Side-chain swaps in a minibinder against LECT2

The target was leukocyte cell-derived chemotaxin-2 (LECT2) from a fish of the group Clupeocephala, possibly just one domain of the protein.

Target sequence: MFGQLCSGNSSNRRRTSDSWGQGKYGAGRQERTHQGLDIVCNDGATVYAPFNVKLNGKVIVYTDPKKAAINEGINLSGEGLCFKLFYVKPDKYSGEVKKGQRIGTMLPMQSVYPGITSHIHVQMCDKSDPTKFF

The binder was a helical miniprotein of 65 residues.

Starting binder: MTEEEKRAIAFMKKMRMFRNKSDEELLKLFKKLVSEKEKKALYSALEAKNSRAARKVLSEAFTPQ

Structure prediction before any mutation:
Amino acid sequence: MFGQLCSGNSSNRRRTSDSWGQGKYGAGRQERTHQGLDIVCNDGATVYAPFNVKLNGKVIVYTDPKKAAINEGINLSGEGLCFKLFYVKPDKYSGEVKKGQRIGTMLPMQSVYPGITSHIHVQMCDKSDPTKFF
Amino acid sequence: MTEEEKRAIAFMKKMRMFRNKSDEELLKLFKKLVSEKEKKALYSALEAKNSRAARKVLSEAFTPQ
Repeated sequence: MFGQLCSGNSSNRRRTSDSWGQGKYGAGRQERTHQGLDIVCNDGATVYAPFNVKLNGKVIVYTDPKKAAINEGINLSGEGLCFKLFYVKPDKYSGEVKKGQRIGTMLPMQSVYPGITSHIHVQMCDKSDPTKFF
Repeated sequence: MTEEEKRAIAFMKKMRMFRNKSDEELLKLFKKLVSEKEKKALYSALEAKNSRAARKVLSEAFTPQ
């Protein structure tokens, strides 16, 4: 089970829908489908380890320089899972973080997608549905 | 607005993700999120009346992960 990911969201509430799309796994993304699950997280909030994790390097989310403000994330493993968190600026990119301890900061999603429900995108390394772990 | 921008905004208003936004909001988003390379691809697609290509460019520029 994923512990709390984001300060201010103790229950890991999911993004439902907004003018930019739906947060559930499998939701439409124009020519593709949503490959993760969106967990509500306000811009600038603290991001926590959901369980003991190893940090496995930076994720680059976008190549487009206009989205540079939110183009980072972190590769993680723990509890037998391999996963990624998008839109998170980690304090460090390697080493270990214990459950409930700070990984980093939620990036300013409103600056790129005005009116979106700001969120962490949780994606399994094999792009399977993360929902059963929440 | 240039004529190319007018055509782009008119096309964007046909897309569901933009349907409730004013022309001014769409222009602001377009300038903010669409790169010069993407604008060139979009304008070429619109000139060729290739709606599938135009939609693909805009979807890739605007659709979140």

The site on the target was built largely from loops, which carried Trp20, Gln30, Val61 to Lys67, Tyr87, Tyr113 and Pro114. Strands added Arg29, Arg32, His34 and Phe86, and a helix added Ser111 and Val112. All structures and binding changes described here came from a predictive model, and none was measured at the bench. Each mutant was compared with the reference, the best design up to that point, which at first was the starting binder. Swaps always refer to the binder.

1. A61L was predicted to be neutral. The starting binder had no reliable placement on the target. In the mutant, the backbone of Leu61, in the fourth helix, hydrogen-bonded to target Lys67, but a backbone bond does not call for a larger side chain. The reference stayed as it was.

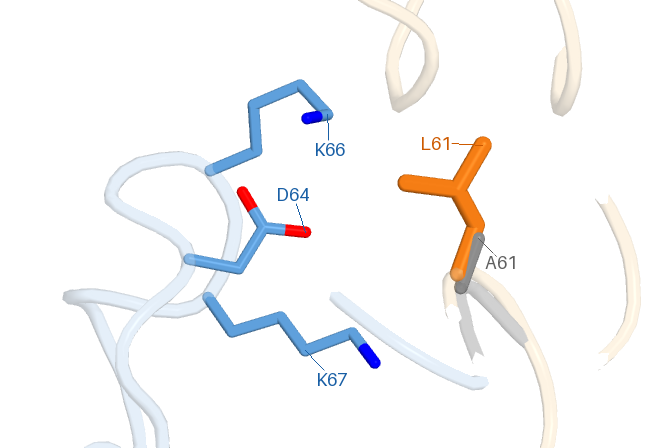
A61L beside target Asp64, Lys66 and Lys67, with the old side chain in gray, the new one in orange and target residues in blue. In every panel, a dashed line is a polar contact in that particular model; some don't hold up in repeat predictions, and the text doesn't count them.

2. V34Q left predicted binding about the same. This swap made a loop residue polar, but the model could not dock either version with confidence, so there were no contacts to interpret. It was not kept.

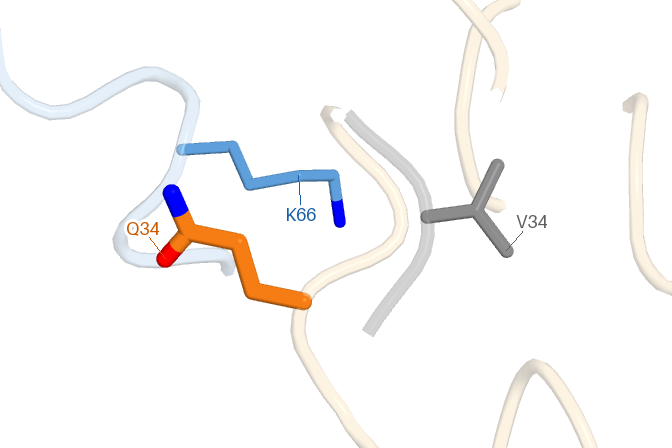
V34Q near target Lys66, with the old binder laid onto the new pose.

3. With M15F+K32L, the modelled interaction got stronger. The binder now had a defined pose, with Phe15, in a loop, against target Gln30 and Leu32, in the second helix, against target Pro114. Leucine suits the nonpolar ring of a proline, though this mutant alone could not divide the credit between the swaps. It became the reference.

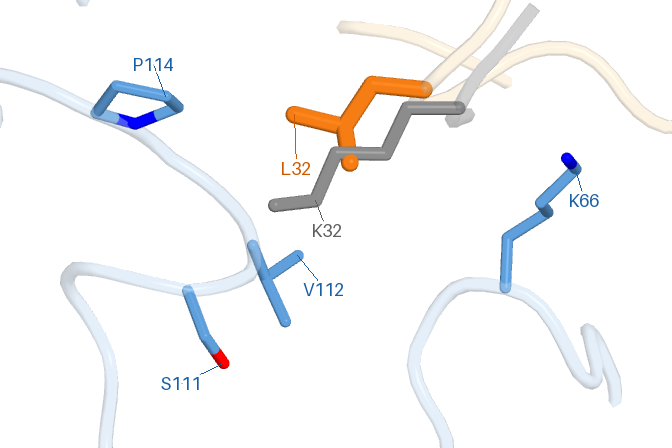
K32L with target Lys66, Ser111, Val112 and Pro114.

4. L33M made no real difference to predicted binding. Leu33, in the second helix, had nestled against target Trp20, Val112 and Tyr113. Methionine kept the aromatic partners and lost Val112, while binder Leu32 and Thr63 gained backbone hydrogen bonds to target Lys66 and Tyr113. Another hydrophobic side chain seemed acceptable here, but the reference kept leucine.

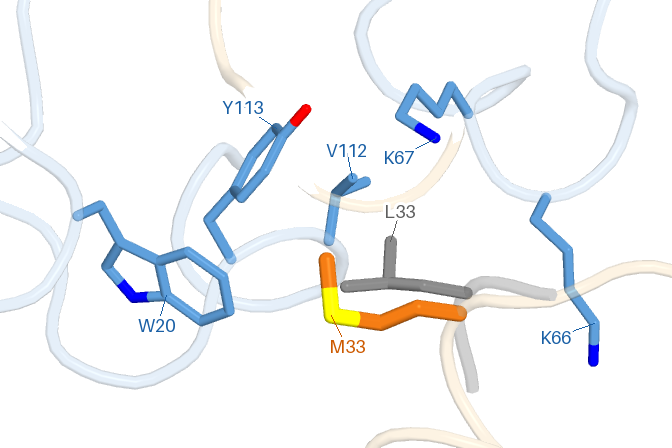
L33M among target Trp20, Lys66, Lys67, Val112 and Tyr113.

5. R7K was predicted to be neutral. Neither arginine nor lysine at this position in the first helix made a lasting contact with the target, and the charge was conserved. The swap was dropped.

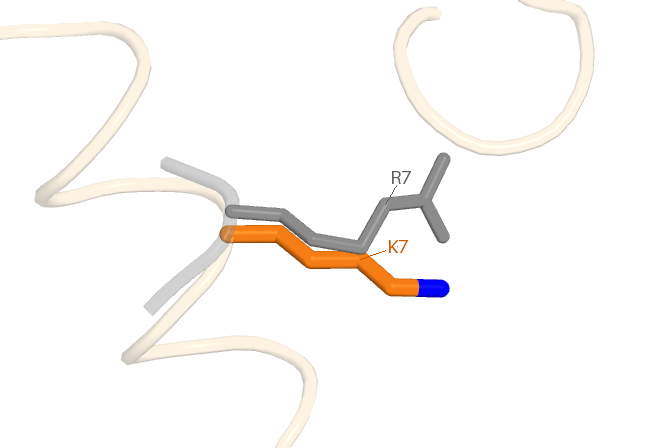
R7K, with no target residue close enough to be drawn.

6. For V34D+R55P, predicted binding was much weaker, and the pose became uncertain. Val34 had only grazed target Lys66, whereas Arg55, in the fourth helix, had hydrogen-bonded to target Gln30. Proline cannot make that side-chain bond and tends to disrupt helices, so it was the likelier cause, although the aspartate may have contributed. Neither swap was kept.

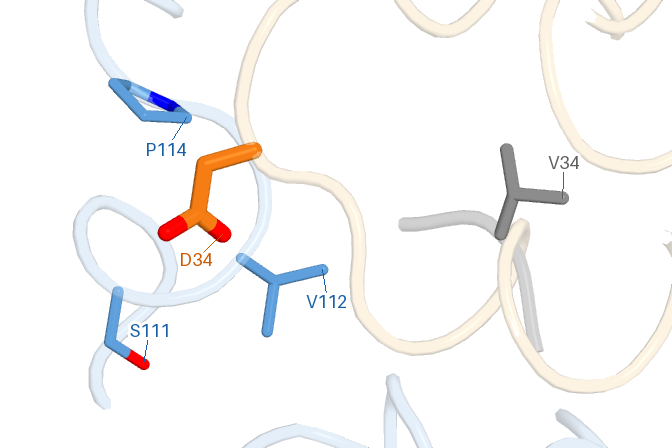
V34D near target Ser111, Val112 and Pro114, with the mutant laid onto the earlier design's pose.

7. L33K was predicted to be strongly deleterious. The model could no longer settle on a placement for the binder. A charged side chain had replaced the leucine that lay against target Trp20, Val112 and Tyr113. Since methionine had been tolerated, the likely problem was the cost of burying a charge in this hydrophobic patch. Leu33 stayed.

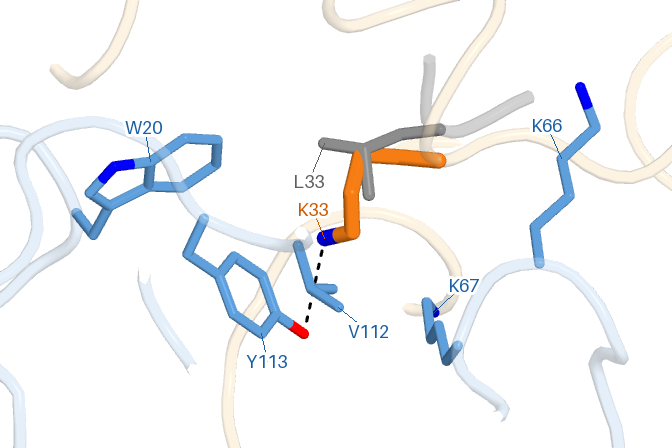
L33K among target Trp20, Lys66, Lys67, Val112 and Tyr113.

8. S59P made the modelled interaction much weaker. Ser59 had rested on target Gln30, and the mutant had no dependable pose. Proline lacks the amide hydrogen that helical backbone bonds require, so it probably distorted the fourth helix where it met the target. The reference was unchanged.

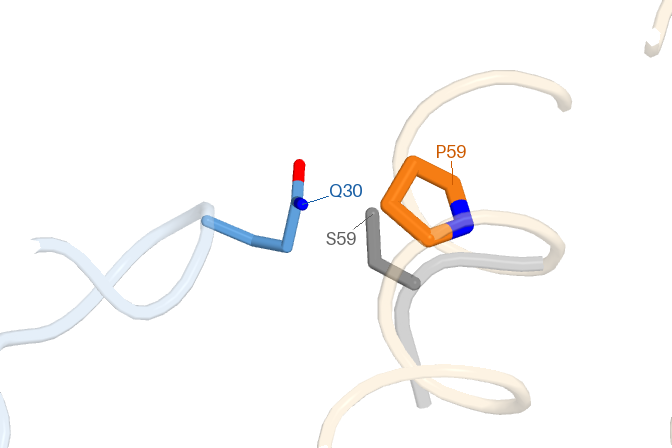
S59P next to target Gln30.

9. S59Y+A61V gave weaker predicted binding. In the fourth helix, Tyr59 still touched target Gln30 and Val61 kept the backbone bond to target Lys67. The losses were in the second helix, where Leu32 left target Pro114 and Leu33 left target Trp20. The bulkier pair may have shifted the binder off its hydrophobic contacts, and both swaps were discarded.

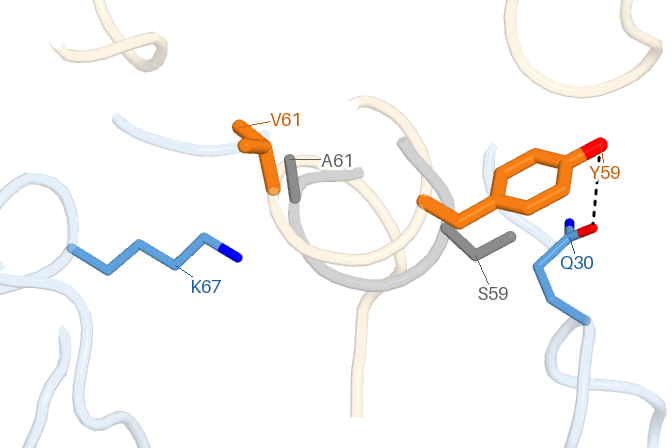
A61V and S59Y with target Gln30 and Lys67.

10. T63W was predicted to be deleterious. Like threonine, tryptophan in the binder's tail lay against target Arg29 and Gln30. It added a backbone hydrogen bond to target Arg32, and binder Gln65 gained backbone bonds to target His34 and Tyr87. These contacts did not explain the decline, a reminder that extra bonds need not improve a design. Thr63 was retained.

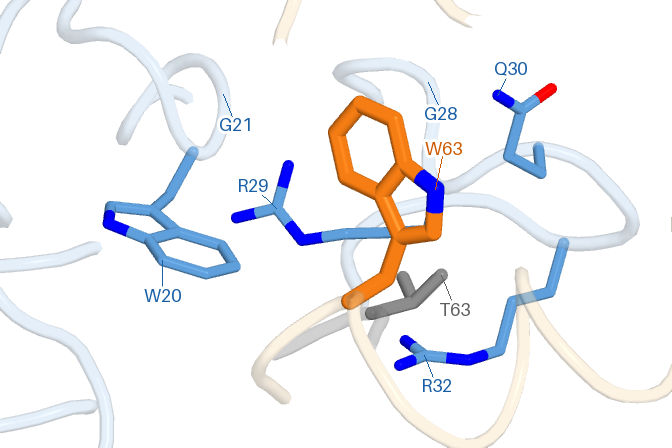
T63W with target Trp20, Gly21, Gly28, Arg29, Gln30 and Arg32.

11. With F62I, predicted binding was stronger. Phe62, in the fourth helix, had pressed on target Trp20, while isoleucine only brushed Trp20 and Tyr113. Meanwhile, binder loop residues Phe18 and Met17 came into contact with target Trp20 and Gln30, respectively. The smaller side chain may have made room for that loop to approach. This mutant became the reference.

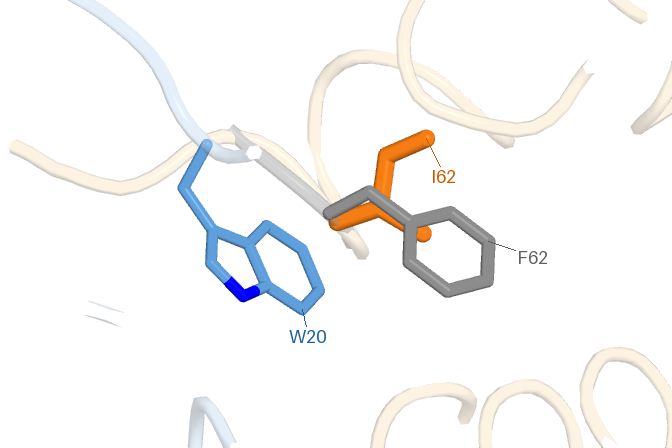
F62I beside target Trp20.

12. For S59T+Q65R, the modelled interaction got much weaker. Thr59 stayed against target Gln30. The terminal Gln65 had lain among target Val61, Tyr62, Phe86 and Tyr87, with a backbone bond to Arg29. Arginine kept only Val61 and Tyr62, hydrogen-bonding to the Val61 backbone, and brought its positive charge close to target Arg32.

Binder Glu60 gained a salt bridge to that arginine, but binder Pro64 lost its bond to it, and binder Met17 and Arg55 lost target Gln30. Charge repulsion was a plausible cause, though the threonine could not be excluded. The pair was not kept.

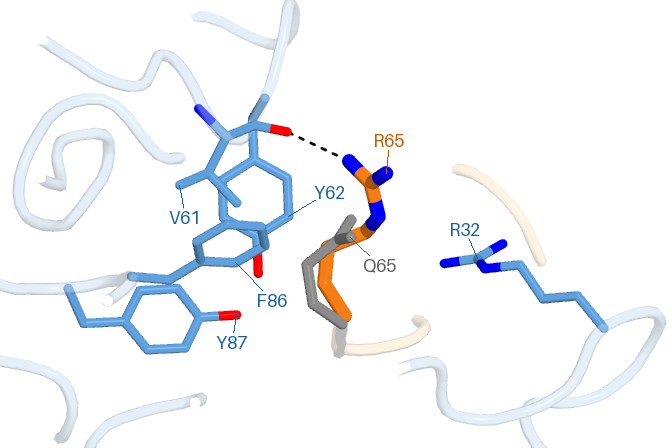
Q65R with target Arg32, Val61, Tyr62, Phe86 and Tyr87.

13. L32K, which restored the starting residue, was predicted to be deleterious. Leucine had covered target Val112 and Pro114. Lysine kept Val112 and hydrogen-bonded to the backbone of target Ser111, but gave up Pro114, and binder Met17 lost target Gln30. This single swap showed that Leu32 mattered in its own right, probably through nonpolar packing that the hydrogen bond could not replace. Leucine stayed.

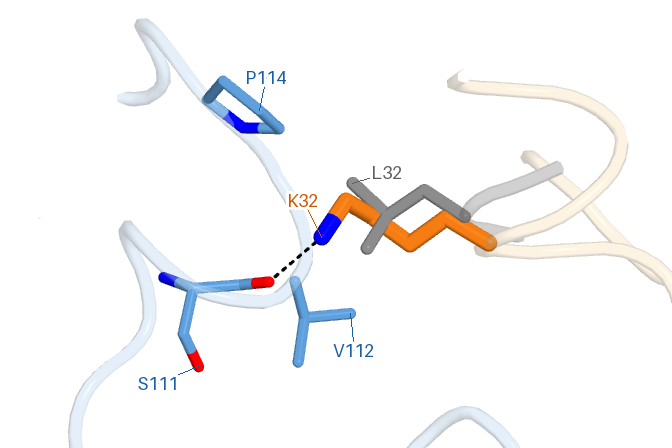
L32K with target Ser111, Val112 and Pro114.

14. F18Y+S35N left predicted binding much weaker. Both positions were in loops. Tyr18 still leaned on target Trp20, and Asn35 hydrogen-bonded to and packed against target Asp64, where serine had only skimmed Asp64 and Lys66. Elsewhere, binder Met17 lost target Gln30 and binder Gln65 lost target Phe86. These changes hardly accounted for so large a drop, and neither swap could be singled out. Both were dropped.

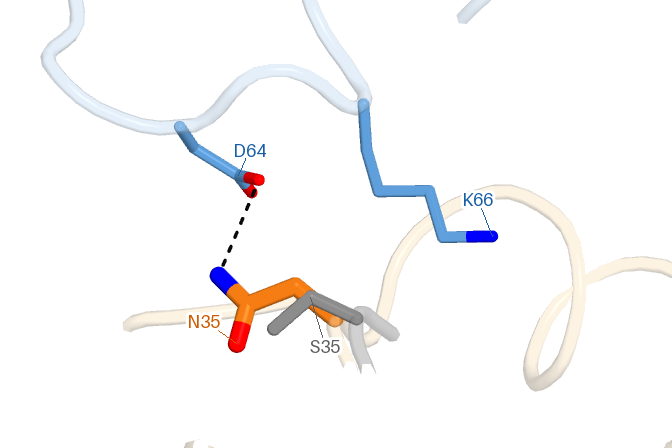
S35N near target Asp64 and Lys66.

15. With E38R, the modelled interaction got much stronger. Glu38, in the third helix, had held a negative charge close to target Asp64, and arginine formed a salt bridge with it instead. Turning repulsion into attraction apparently outweighed the loss of binder Met17's contact with target Gln30 and of binder Arg55's salt bridge to target Glu31. The mutant became the reference.

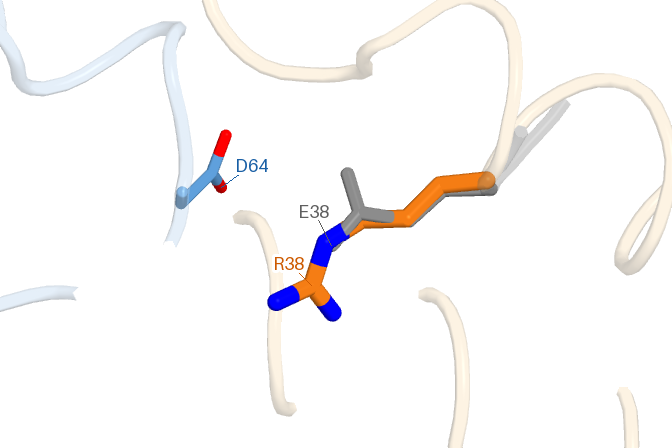
E38R opposite target Asp64.

16. S59A+Q65E was predicted to be neutral. Ala59 sat against target Gln30 as serine had, suggesting that the hydroxyl was dispensable. Glu65 kept the packing on target Val61, Tyr62 and Phe86 and the backbone bond to Arg29. It lost the packing on Tyr87 and traded a backbone bond to Arg32 for bonds to His34 and Tyr87. The reference did not change.

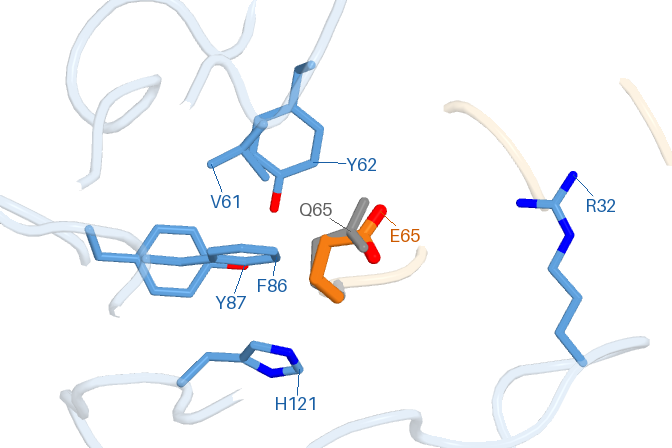
Q65E with target Arg32, Val61, Tyr62, Phe86, Tyr87 and His121.

The best design was mutant 15, which carried M15F+K32L+E38R+F62I. Its predicted binding was much stronger than that of the starting binder, and its interface was modelled with confidence.

Final binder: MTEEEKRAIAFMKKFRMFRNKSDEELLKLFKLLVSEKRKKALYSALEAKNSRAARKVLSEAITPQ

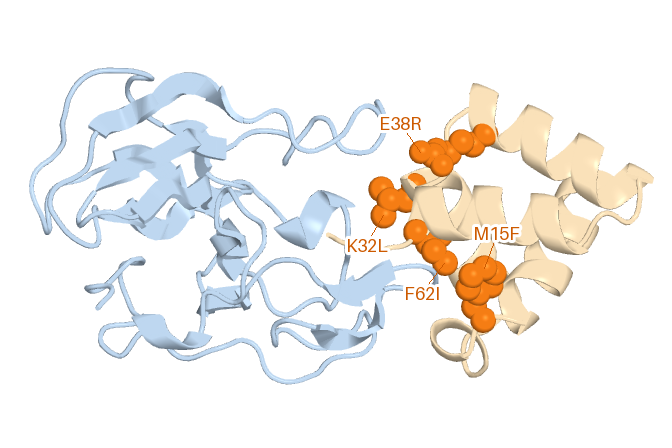
The final complex, with the target in pale blue, the binder in pale orange and the side chains that differ from the start as orange spheres.

Against this target, the predictions favored hydrophobic cover for Trp20, Val112, Tyr113 and Pro114. Binder Met17, Phe18, Leu29, Leu32, Leu33 and Pro64 supplied it, with methionine also acceptable at 33 and isoleucine preferred to phenylalanine at 62. They favored a positive side chain at binder position 38, opposite target Asp64. Target Gln30 was met by binder Phe15, Arg55, Thr63 and a small residue at 59, while the backbone at 31 and 61 bonded to target Lys66 and Lys67. At the binder's end, glutamine or glutamate fitted against target Val61, Tyr62 and Phe86.

The predictions argued against lysine at binder positions 32 and 33, a negative charge at 38, proline at 59 and tryptophan at 63. Proline at 55, tyrosine at 59 and arginine at 65 also looked unfavorable, as did F18Y+S35N, but that evidence came only from paired swaps.